A threonine sits on an exposed loop of the transcription elongation factor GreA from the Parcubacteria group, just after an arginine and a proline. It offers a binder both a hydroxyl and backbone groups for hydrogen bonding.

Target sequence: MEITYLSQEKYDELQNELGQLKKEGRQAVAKRLKHAKELGDLSENAEYQEAREEQSRLEKKISEIEELLRAASIIKKSSGTATVRIGSRVKLEKNGDTFTYNIVGSNEARPTGGMISNESPVGRALLGHKAGDTVSVQTAAGLNTYKIVAIE

The starting design is a helical minibinder of 90 residues: GKKRRKRLKRELEIVLDQADDFYEDILRKIKKDEIDEKVVKKIYKTYFRIVRKLLFFVKEGVLPPKRLFFFDYLEEVAYDAFQILKKKLQ

Co-folded model of the target and the binder:
């Protein structure tokens, strides 16, 4: 089962949506199905079929959100912490130039935009280190060395 | 001229997207344990193609030469895949 990385805000948003679907959504669909069933031929086949289709869509949505939350790992935004972790914004120096990487989950990683995966070589090398530390990443040509200037 | 330079900048943006897609694809294959010899050969074929395109943009003056170090992540992730293959062949 793959882990899905979510912000705390998104995680909470999904939990609230799930709760509403389970409580209010299921109650509304159940009432509609029960009413159509009790009326029998008076309710017409189309009304019952539409209610069954709505029930199916609701349960599929519930299942999708439950799976996402079950697989979720929350990314905590770091601000001035002592060590690099997922969610950190890290200012680096290499070859006299400085730049910033945001450490994110692989599904959000876009390195040309400064977002690198915690699962990439440089992401893994940075995790757990402090400002002032130097980390290295092995390549075929040798070591790429990065100095941690600041953790923001 | 100006039209050619503008076209080349648009082409550079496409290559930047390809580089990010390449990065994501390799990380996904590593996570799913889909690394084998054919995959690594394709990874390096794609890596060298992207690098050649970046070097072309440097030659044309569309990409500053000092910006090339921002793409070290391409080799880093490709080499990670290669190291995984080496361990599997032991």
């Amino acid at each position: 089962m793959e882990i899905t990385y979510l912000s705390q805000e998104k995680y909470d948003e999904l939990q609230n949506e799930l709760g509403q679907l389970k409580k209010e959504g299921r109650q509304a669909v159940a009432k509609r199905l029960k009413h159509a069933k009790e009326l029998g031929d008076l309710s017409e086949n189309a009304e019952y079929q539409e209610a069954r289709e709505e029930q199916s869509r609701l349960e599929k949505k519930i299942s999708e959100i439950e799976e996402l939350l079950r697989a979720a790992s929350i990314i905590k935004k770091s601000s001035g912490t002592a060590t690099v972790r997922i969610g950190s914004r890290v200012k680096l120096e290499k070859n006299g130039d400085t730049f910033t990487y945001n450490i994110v989950g692989s599904n959000e990683a876009r390195p040309t935009g400064g977002m690198i995966s915690n699962e990439s070589p440089v992401g893994r090398a940075l995790l757990g280190h402090k400002a002032g530390d130097t980390v290295s990443v092995q390549t075929a040509a040798g070591l790429n060395t990065y100095k941690i200037v600041a953790i923001e | 001229g100006k039209k050619r330079r503008k076209r080349l900048k648009r082409e550079l943006e496409i290559v930047l997207d390809q580089a990010d897609d390449f990065y994501e694809d390799i990380l996904r294959k590593i996570k799913k344990d889909e690394i084998d010899e054919k995959v690594v050969k394709k990874i390096y074929k794609t890596y060298f193609r992207i690098v050649r395109k970046l070097l072309f943009f440097v030659k044309e003056g569309v990409l500053p030469p000092k910006r090339l170090f921002f793409f070290d992540y391409l080799e880093e992730v490709a080499y990670d895949a290669f190291q995984i293959l080496k361990k599997k062949l032991q």

Helix 1 of the binder meets that threonine, Thr112, while helix 3 lies across the target's Pro121 and neighboring strands. All structures here are computed, and each outcome comes from comparing the scores of predicted interfaces, with nothing measured. Every swap is made in the binder, on the best design so far, and is judged against that design.

## Trial 1: Asp20 to Gln

Asp20, on helix 1, rests against the target's Arg110, Pro111 and Thr112. It forms a salt bridge with Arg110 and hydrogen bonds to the side chain and backbone of Thr112. With Gln in its place, predicted binding is far weaker.

Gln still touches Arg110, but it bonds to the backbone of target Ala109 and leaves Thr112. The longer side chain probably puts its polar tip out of register with the threonine. Asp stays.

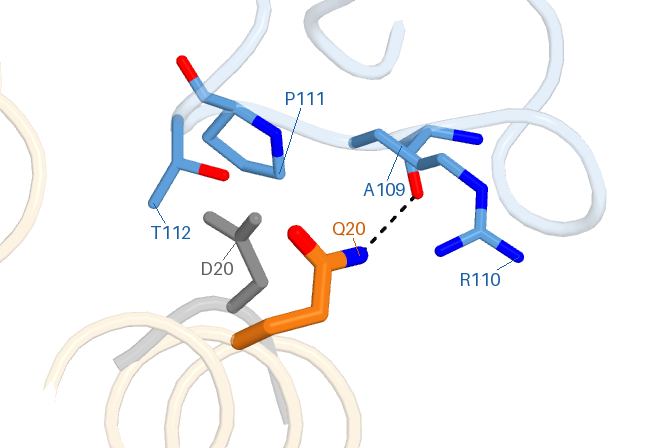
Asp20 to Gln, with the old side chain in gray, the new one in orange, and target Ala109, Arg110, Pro111 and Thr112 in blue. Throughout, dashed lines are the polar contacts of just the one model drawn; the discussion ignores those that don't recur across predictions.

## Trial 2: Glu76 to Met

On helix 3, Glu76 lies against the target's Pro121, Val137 and Tyr146 and hydrogen bonds to Asn144 and Tyr146. Predicted affinity is lower with Met, and the swap is dropped.

Met touches all of these residues, plus target Val122 and Thr139, but makes neither hydrogen bond. The broader packing apparently does not repay the loss of the carboxylate's polar contacts.

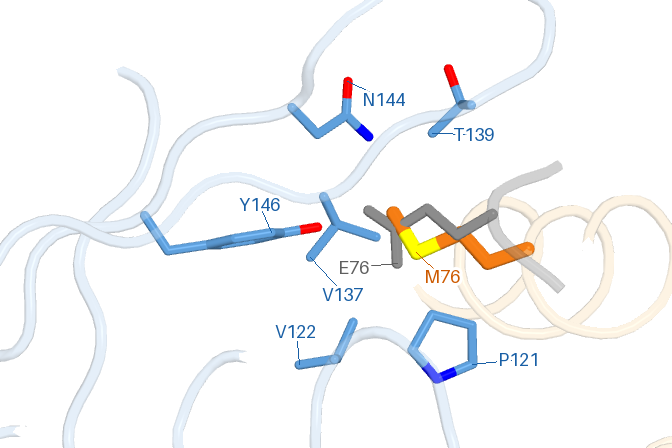
Glu76 to Met among target Pro121, Val122, Val137, Thr139, Asn144 and Tyr146.

## Trial 3: Asp20 to Ser

This swap puts a small hydroxyl side chain where Asp20 bonds to the target's Arg110 and Thr112. The variant is far inferior by the score and is set aside.

No reliable binding arrangement emerges, so its contacts are unknown. Ser may be too short, with too few acceptor atoms, to engage both parts of the threonine.

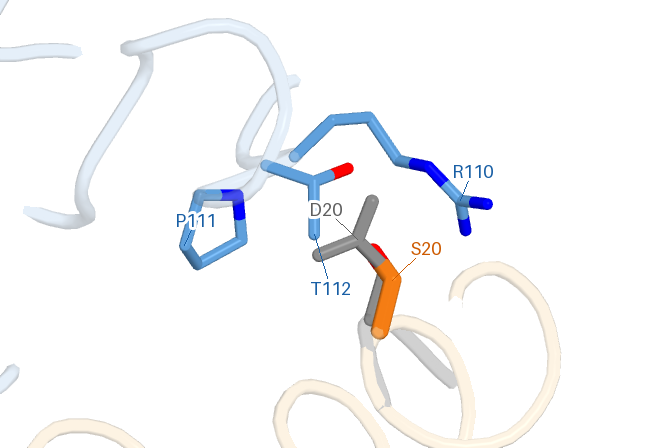
Asp20 to Ser, laid onto the earlier design's pose beside target Arg110, Pro111 and Thr112.

## Trial 4: Asp20 to Leu

Leu branches much as Asp does, but has methyl groups in place of the oxygens that face the target's Thr112. Predicted binding becomes much weaker, so Asp remains.

The binder cannot be placed with confidence. A likely cause is that Leu covers polar groups on the loop without offering them any hydrogen bond.

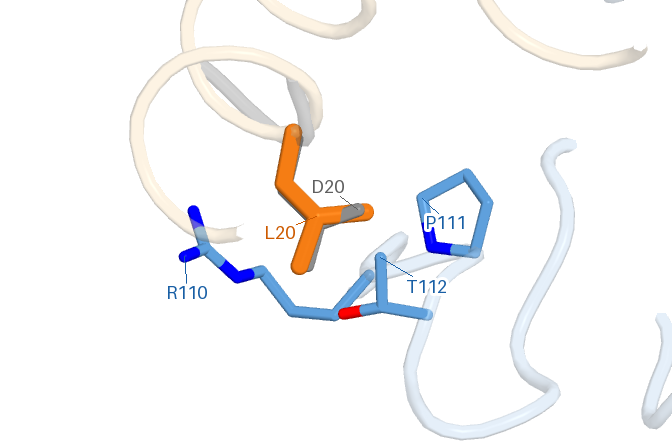
Asp20 to Leu, overlaid on the earlier pose with target Arg110, Pro111 and Thr112.

## Trial 5: Asp20 to Lys

Lys reverses the charge of the residue that pairs with target Arg110 and bonds to Thr112. The result is a far lower predicted affinity, and the swap is rejected.

The modelled complex is too uncertain to read. Lys is long and cannot accept hydrogen bonds at its charged tip, and repulsion from the arginine could add to the cost.

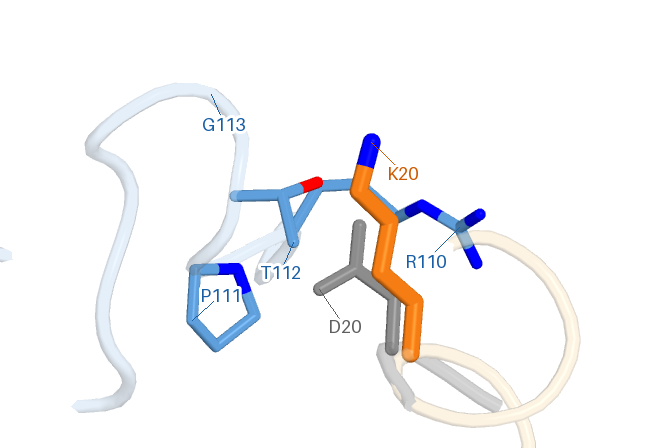
Asp20 to Lys, placed on the earlier pose near target Arg110, Pro111, Thr112 and Gly113.

## Trial 6: Glu75 to Phe

Glu75, on helix 3, leans on the target's Thr139. Replacing it with Phe leaves predicted binding about the same, and Glu is retained.

The ring keeps that contact and extends to target Ala140 and Ala141. This loop may be too exposed for extra nonpolar contact to count for much.

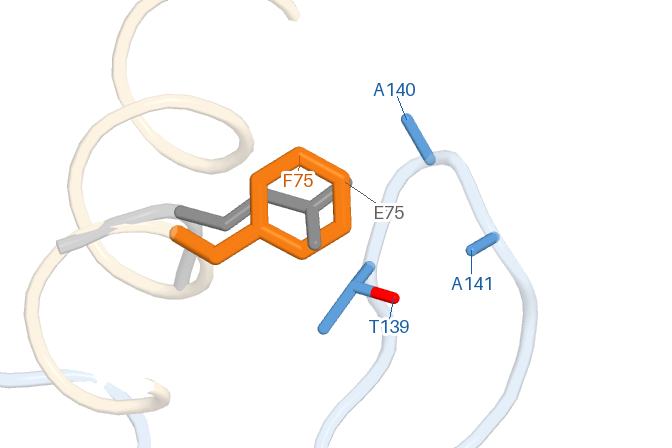
Glu75 to Phe beside target Thr139, Ala140 and Ala141.

## Trial 7: Asp20 to Glu

Glu preserves the charge that Asp20 presents to the target's Arg110 to Thr112 loop and adds one methylene. By the score, this design is far inferior, and it is not kept.

Glu still touches the loop and bonds to the Thr112 side chain, but the backbone bond is gone and the binder shifts. Binder Tyr23 loses its hold on target Ala109 and Ser117, while new contacts appear, including binder Lys41 against target Leu42. Charge alone seems insufficient when the reach is too long.

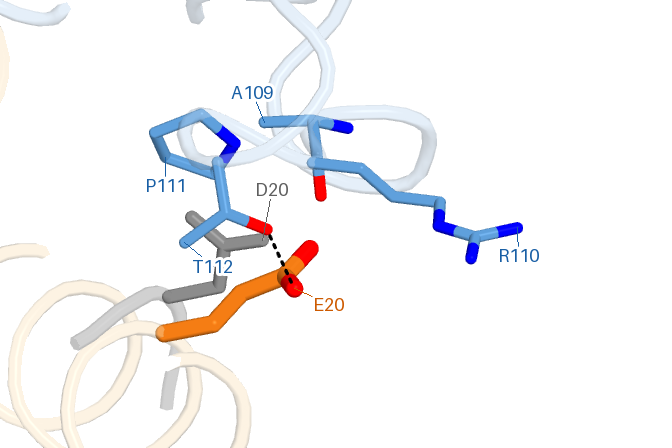
Asp20 to Glu, with the old binder laid onto the new pose beside target Ala109, Arg110, Pro111 and Thr112.

## Trial 8: Glu76 to Lys

Here an amine replaces the carboxylate that hydrogen bonds to the target's Asn144 and Tyr146. Predicted binding is far weaker, and Glu stays.

The prediction gives no dependable placement of the binder. Plausibly, Lys removes a needed hydrogen bond acceptor and brings a poorly compensated positive charge close to target Pro121 and Val137.

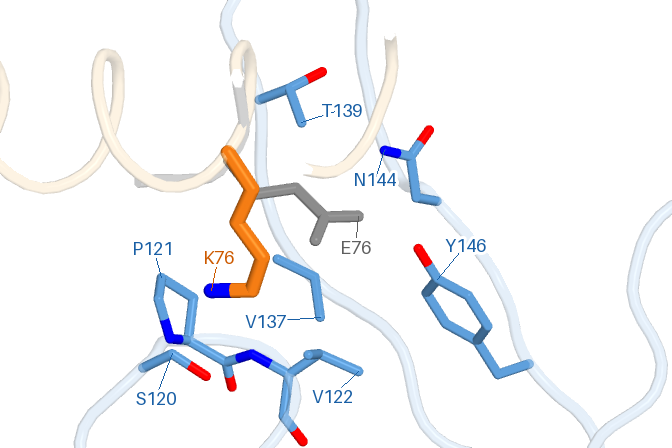
Glu76 to Lys, superimposed on the earlier pose among target Pro121, Val137, Asn144 and Tyr146.

## Trial 9: Phe82 to Glu

Phe82 belongs to helix 3 but has no lasting contact with the target. With Glu there, predicted affinity is higher, and this variant becomes the best design so far.

Glu makes no steady contact either, so the interface does not explain the gain. One possibility is that a charged, helix-friendly residue suits this part of the binder better than an aromatic ring.

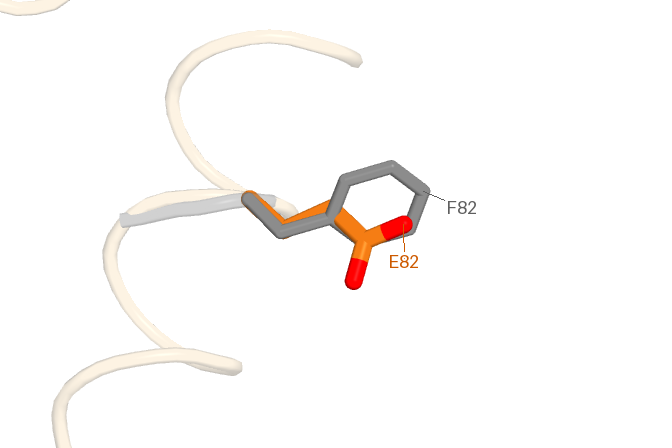
Phe82 to Glu, with no target residue close enough to draw.

## Trial 10: Tyr73 to Ala

Tyr73, on helix 3, sits against the target's Pro111, and Ala trims it to a methyl group. Predicted binding is stronger, so Ala73 is carried forward along with Glu82.

Ala only grazes target Tyr101, Pro111 and Ile116. However, binder Phe70 now settles on target Pro111 and Thr112, and binder Arg67 bonds to the Thr112 backbone. The salt bridges from binder Asp17, Asp20 and Asp21 to target Arg110 are lost. Removing the ring probably lets helix 3 fit the loop more closely, which appears to outweigh those charge pairs.

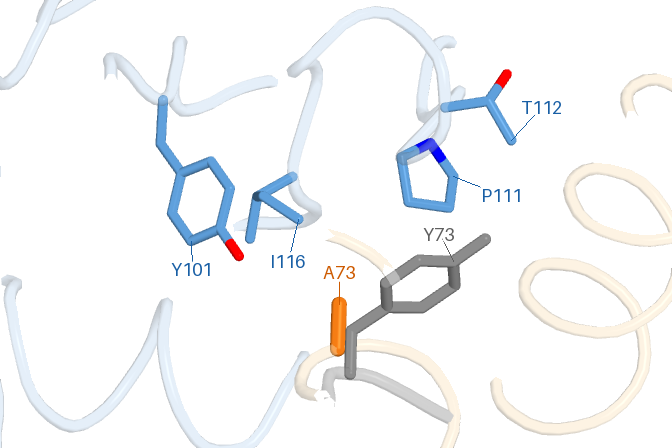
Tyr73 to Ala near target Tyr101, Pro111, Thr112 and Ile116.

## Trial 11: Glu76 to Trp

In the best design so far, Glu76 touches target Pro121 and Val137 and still bonds to Asn144 and Tyr146. Trp gives a much lower predicted affinity and is discarded.

The indole covers the same target residues as Met did and likewise makes neither hydrogen bond. Binder Asp72 picks up a bond to target Tyr146, without rescuing the design. Loss of the carboxylate's bonds is again the likely cause, perhaps made worse by bulk.

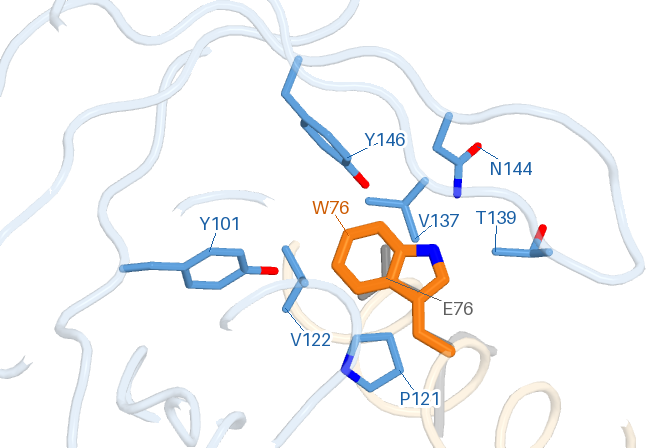
Glu76 to Trp among target Tyr101, Pro121, Val122, Val137, Thr139, Asn144 and Tyr146.

## Trial 12: Asp20 to Asn

Asp20 now lies along the target loop and bonds to Thr112 without a salt bridge to Arg110. Swapping it for Asn, neutral and similar in size, leaves predicted affinity essentially unchanged. Asp is kept.

Asn reproduces the packing and the bonds to the threonine's side chain and backbone. This suggests that length and hydrogen bond geometry matter more than charge here. The other swaps at this position were made with binder Tyr73 and Phe82 present, so the comparison is imperfect.

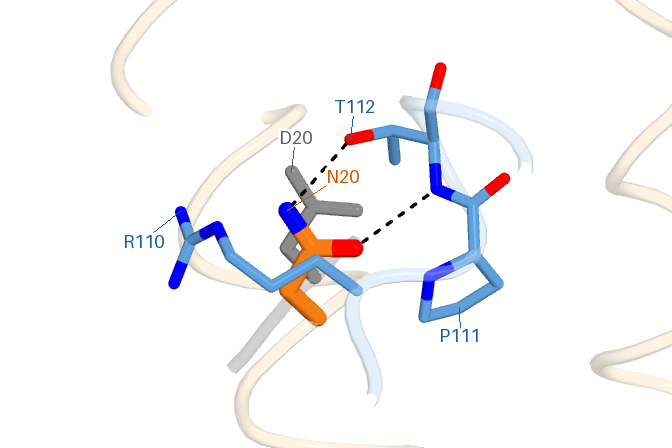
Asp20 to Asn against target Arg110, Pro111 and Thr112.

## Trial 13: Asp80 to Glu

Asp80, on helix 3, contacts the target's Pro121 and forms a salt bridge with its Arg124. The Glu variant is level by the score and is not adopted.

Both interactions persist. A flexible arginine can presumably adjust to a longer partner more easily than the loop backbone facing binder position 20 can.

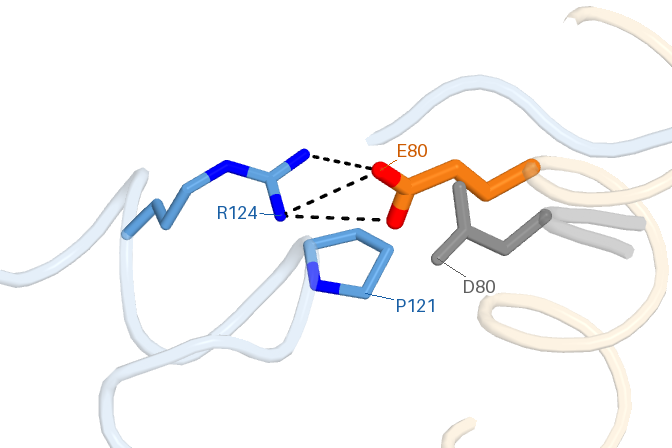
Asp80 to Glu beside target Pro121 and Arg124.

## Trial 14: Tyr79 to Trp

The ring of Tyr79, on helix 3, lies over target Gln138, Thr139 and Ala140. Predicted binding hardly changes with Trp, so Tyr remains.

Trp covers the same stretch. Either flat aromatic face seems adequate, and the larger one finds no additional partner.

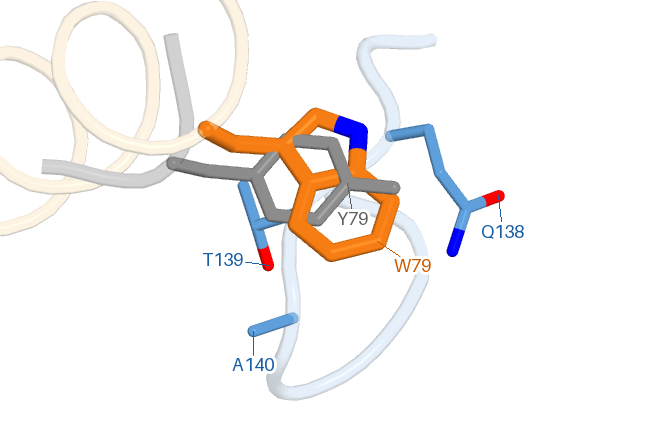
Tyr79 to Trp over target Gln138, Thr139 and Ala140.

## Trial 15: Lys32 to Asn

Lys32, on helix 1, makes no consistent contact with the target. With Asn, predicted affinity is about the same, and the swap is left behind.

Asn also stays clear of the target, although binder Asp17 and Asp20 regain salt bridges to target Arg110. Their return without a benefit suggests that they contribute little.

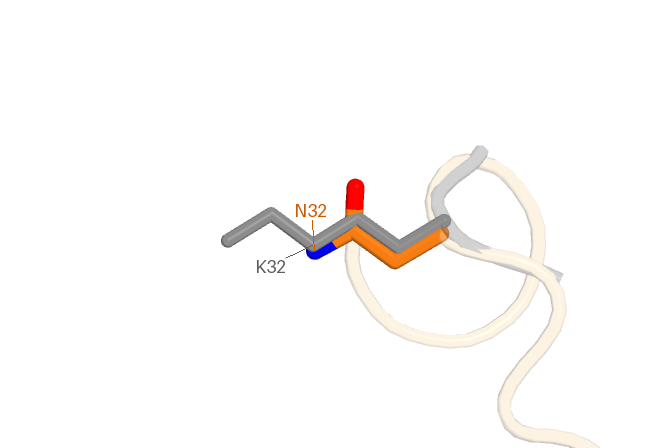
Lys32 to Asn, with no target residue near enough to show.

## Trial 16: Phe56 to Trp

Phe56 is on helix 2 and has no regular partner on the target. Enlarging it to Trp gives a comparable design by the score, and Phe stays.

Trp does not engage the target either. Elsewhere, binder Lys31 gains a salt bridge to target Glu2, apparently to little effect.

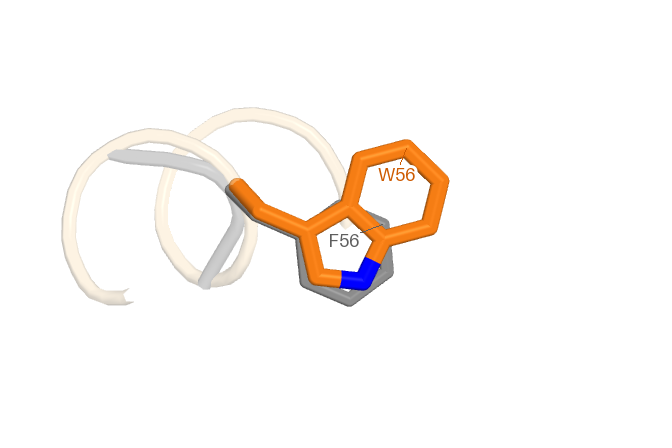
Phe56 to Trp, with the old binder laid onto the new pose and no target residue in range.

## Trial 17: Asp80 to Gln

This swap removes the charge from a residue that touches target Pro121 and pairs with Arg124. Predicted binding holds roughly steady, and Asp is retained.

Gln keeps the proline contact and loses the salt bridge, while binder Asp20 regains one to target Arg110. Either the Arg124 pair is worth little or the two changes offset each other.

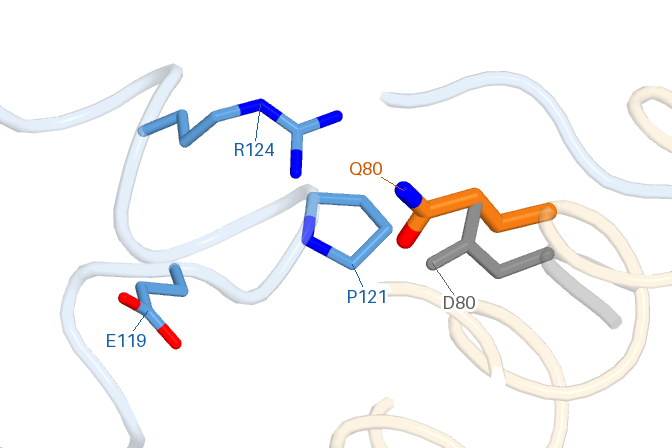
Asp80 to Gln near target Glu119, Pro121 and Arg124.

## Trial 18: Gln18 to Glu

Gln18, on helix 1, has no stable contact with the target, and Glu adds a negative charge there. There is no appreciable change in predicted affinity, so Gln remains.

Glu finds no target partner itself. Binder Asp17 and Asp20 again pair with target Arg110, and again this seems to add little.

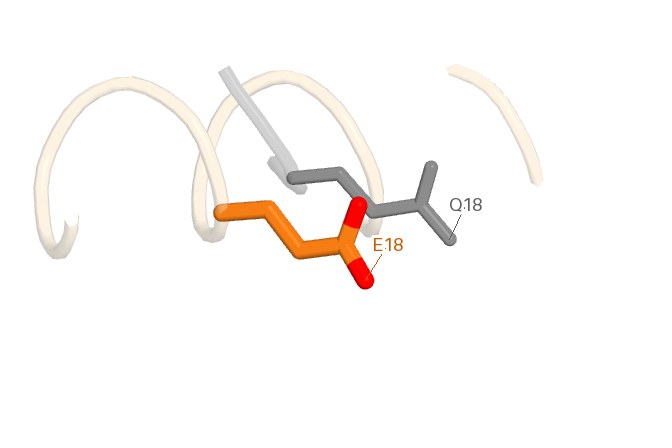
Gln18 to Glu, with no target residue close enough to appear.

## The resulting design

The best design overall carries Phe82 to Glu and Tyr73 to Ala, and its predicted binding is far stronger than that of the start. Its interface is modelled with confidence.

Final sequence: GKKRRKRLKRELEIVLDQADDFYEDILRKIKKDEIDEKVVKKIYKTYFRIVRKLLFFVKEGVLPPKRLFFFDALEEVAYDAEQILKKKLQ

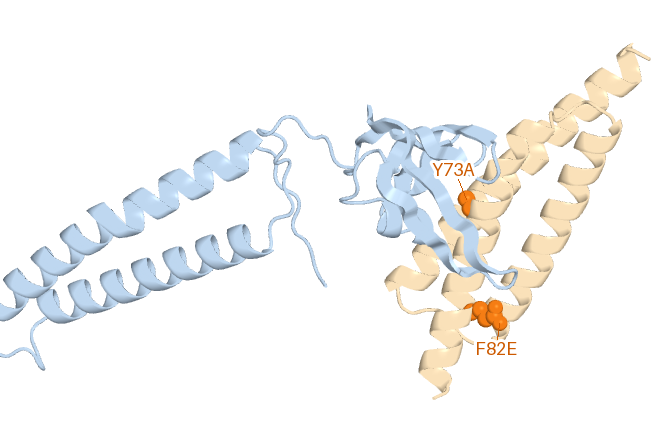
The whole final complex, with the target in pale blue, the binder in pale orange, and binder Ala73 and Glu82 as orange spheres.

## What this target wants

The predictions favor two precisely fitted polar side chains on the binder. Position 20 needs a short hydrogen bonding group that meets both the side chain and backbone of target Thr112. Asp serves, as does Asn in the final background, whereas longer, smaller or nonpolar replacements fare far worse. Position 76 does best with Glu, which lies on target Pro121 and Val137 and bonds to Asn144 and Tyr146. Met, Trp and Lys are to be avoided there.

Between the two anchors, the predictions prefer a small Ala to Tyr at binder position 73, with binder Phe70 and Arg67 meeting the target's Thr112 loop. Away from the interface, they prefer Glu to Phe at position 82. Binder Leu16, Tyr23, Leu27, Lys31, Phe69 and Asp72 also contact the target, though no swap tests them.

The rest of helix 3 is more tolerant where it is probed: position 75 accepts Glu or Phe, position 79 Tyr or Trp, and position 80 Asp, Glu or Gln. Larger rings at 75 or 79 and extra salt bridges to target Arg110 bring no predicted gain in affinity, so the priority is to preserve the hydrogen bonds at positions 20 and 76.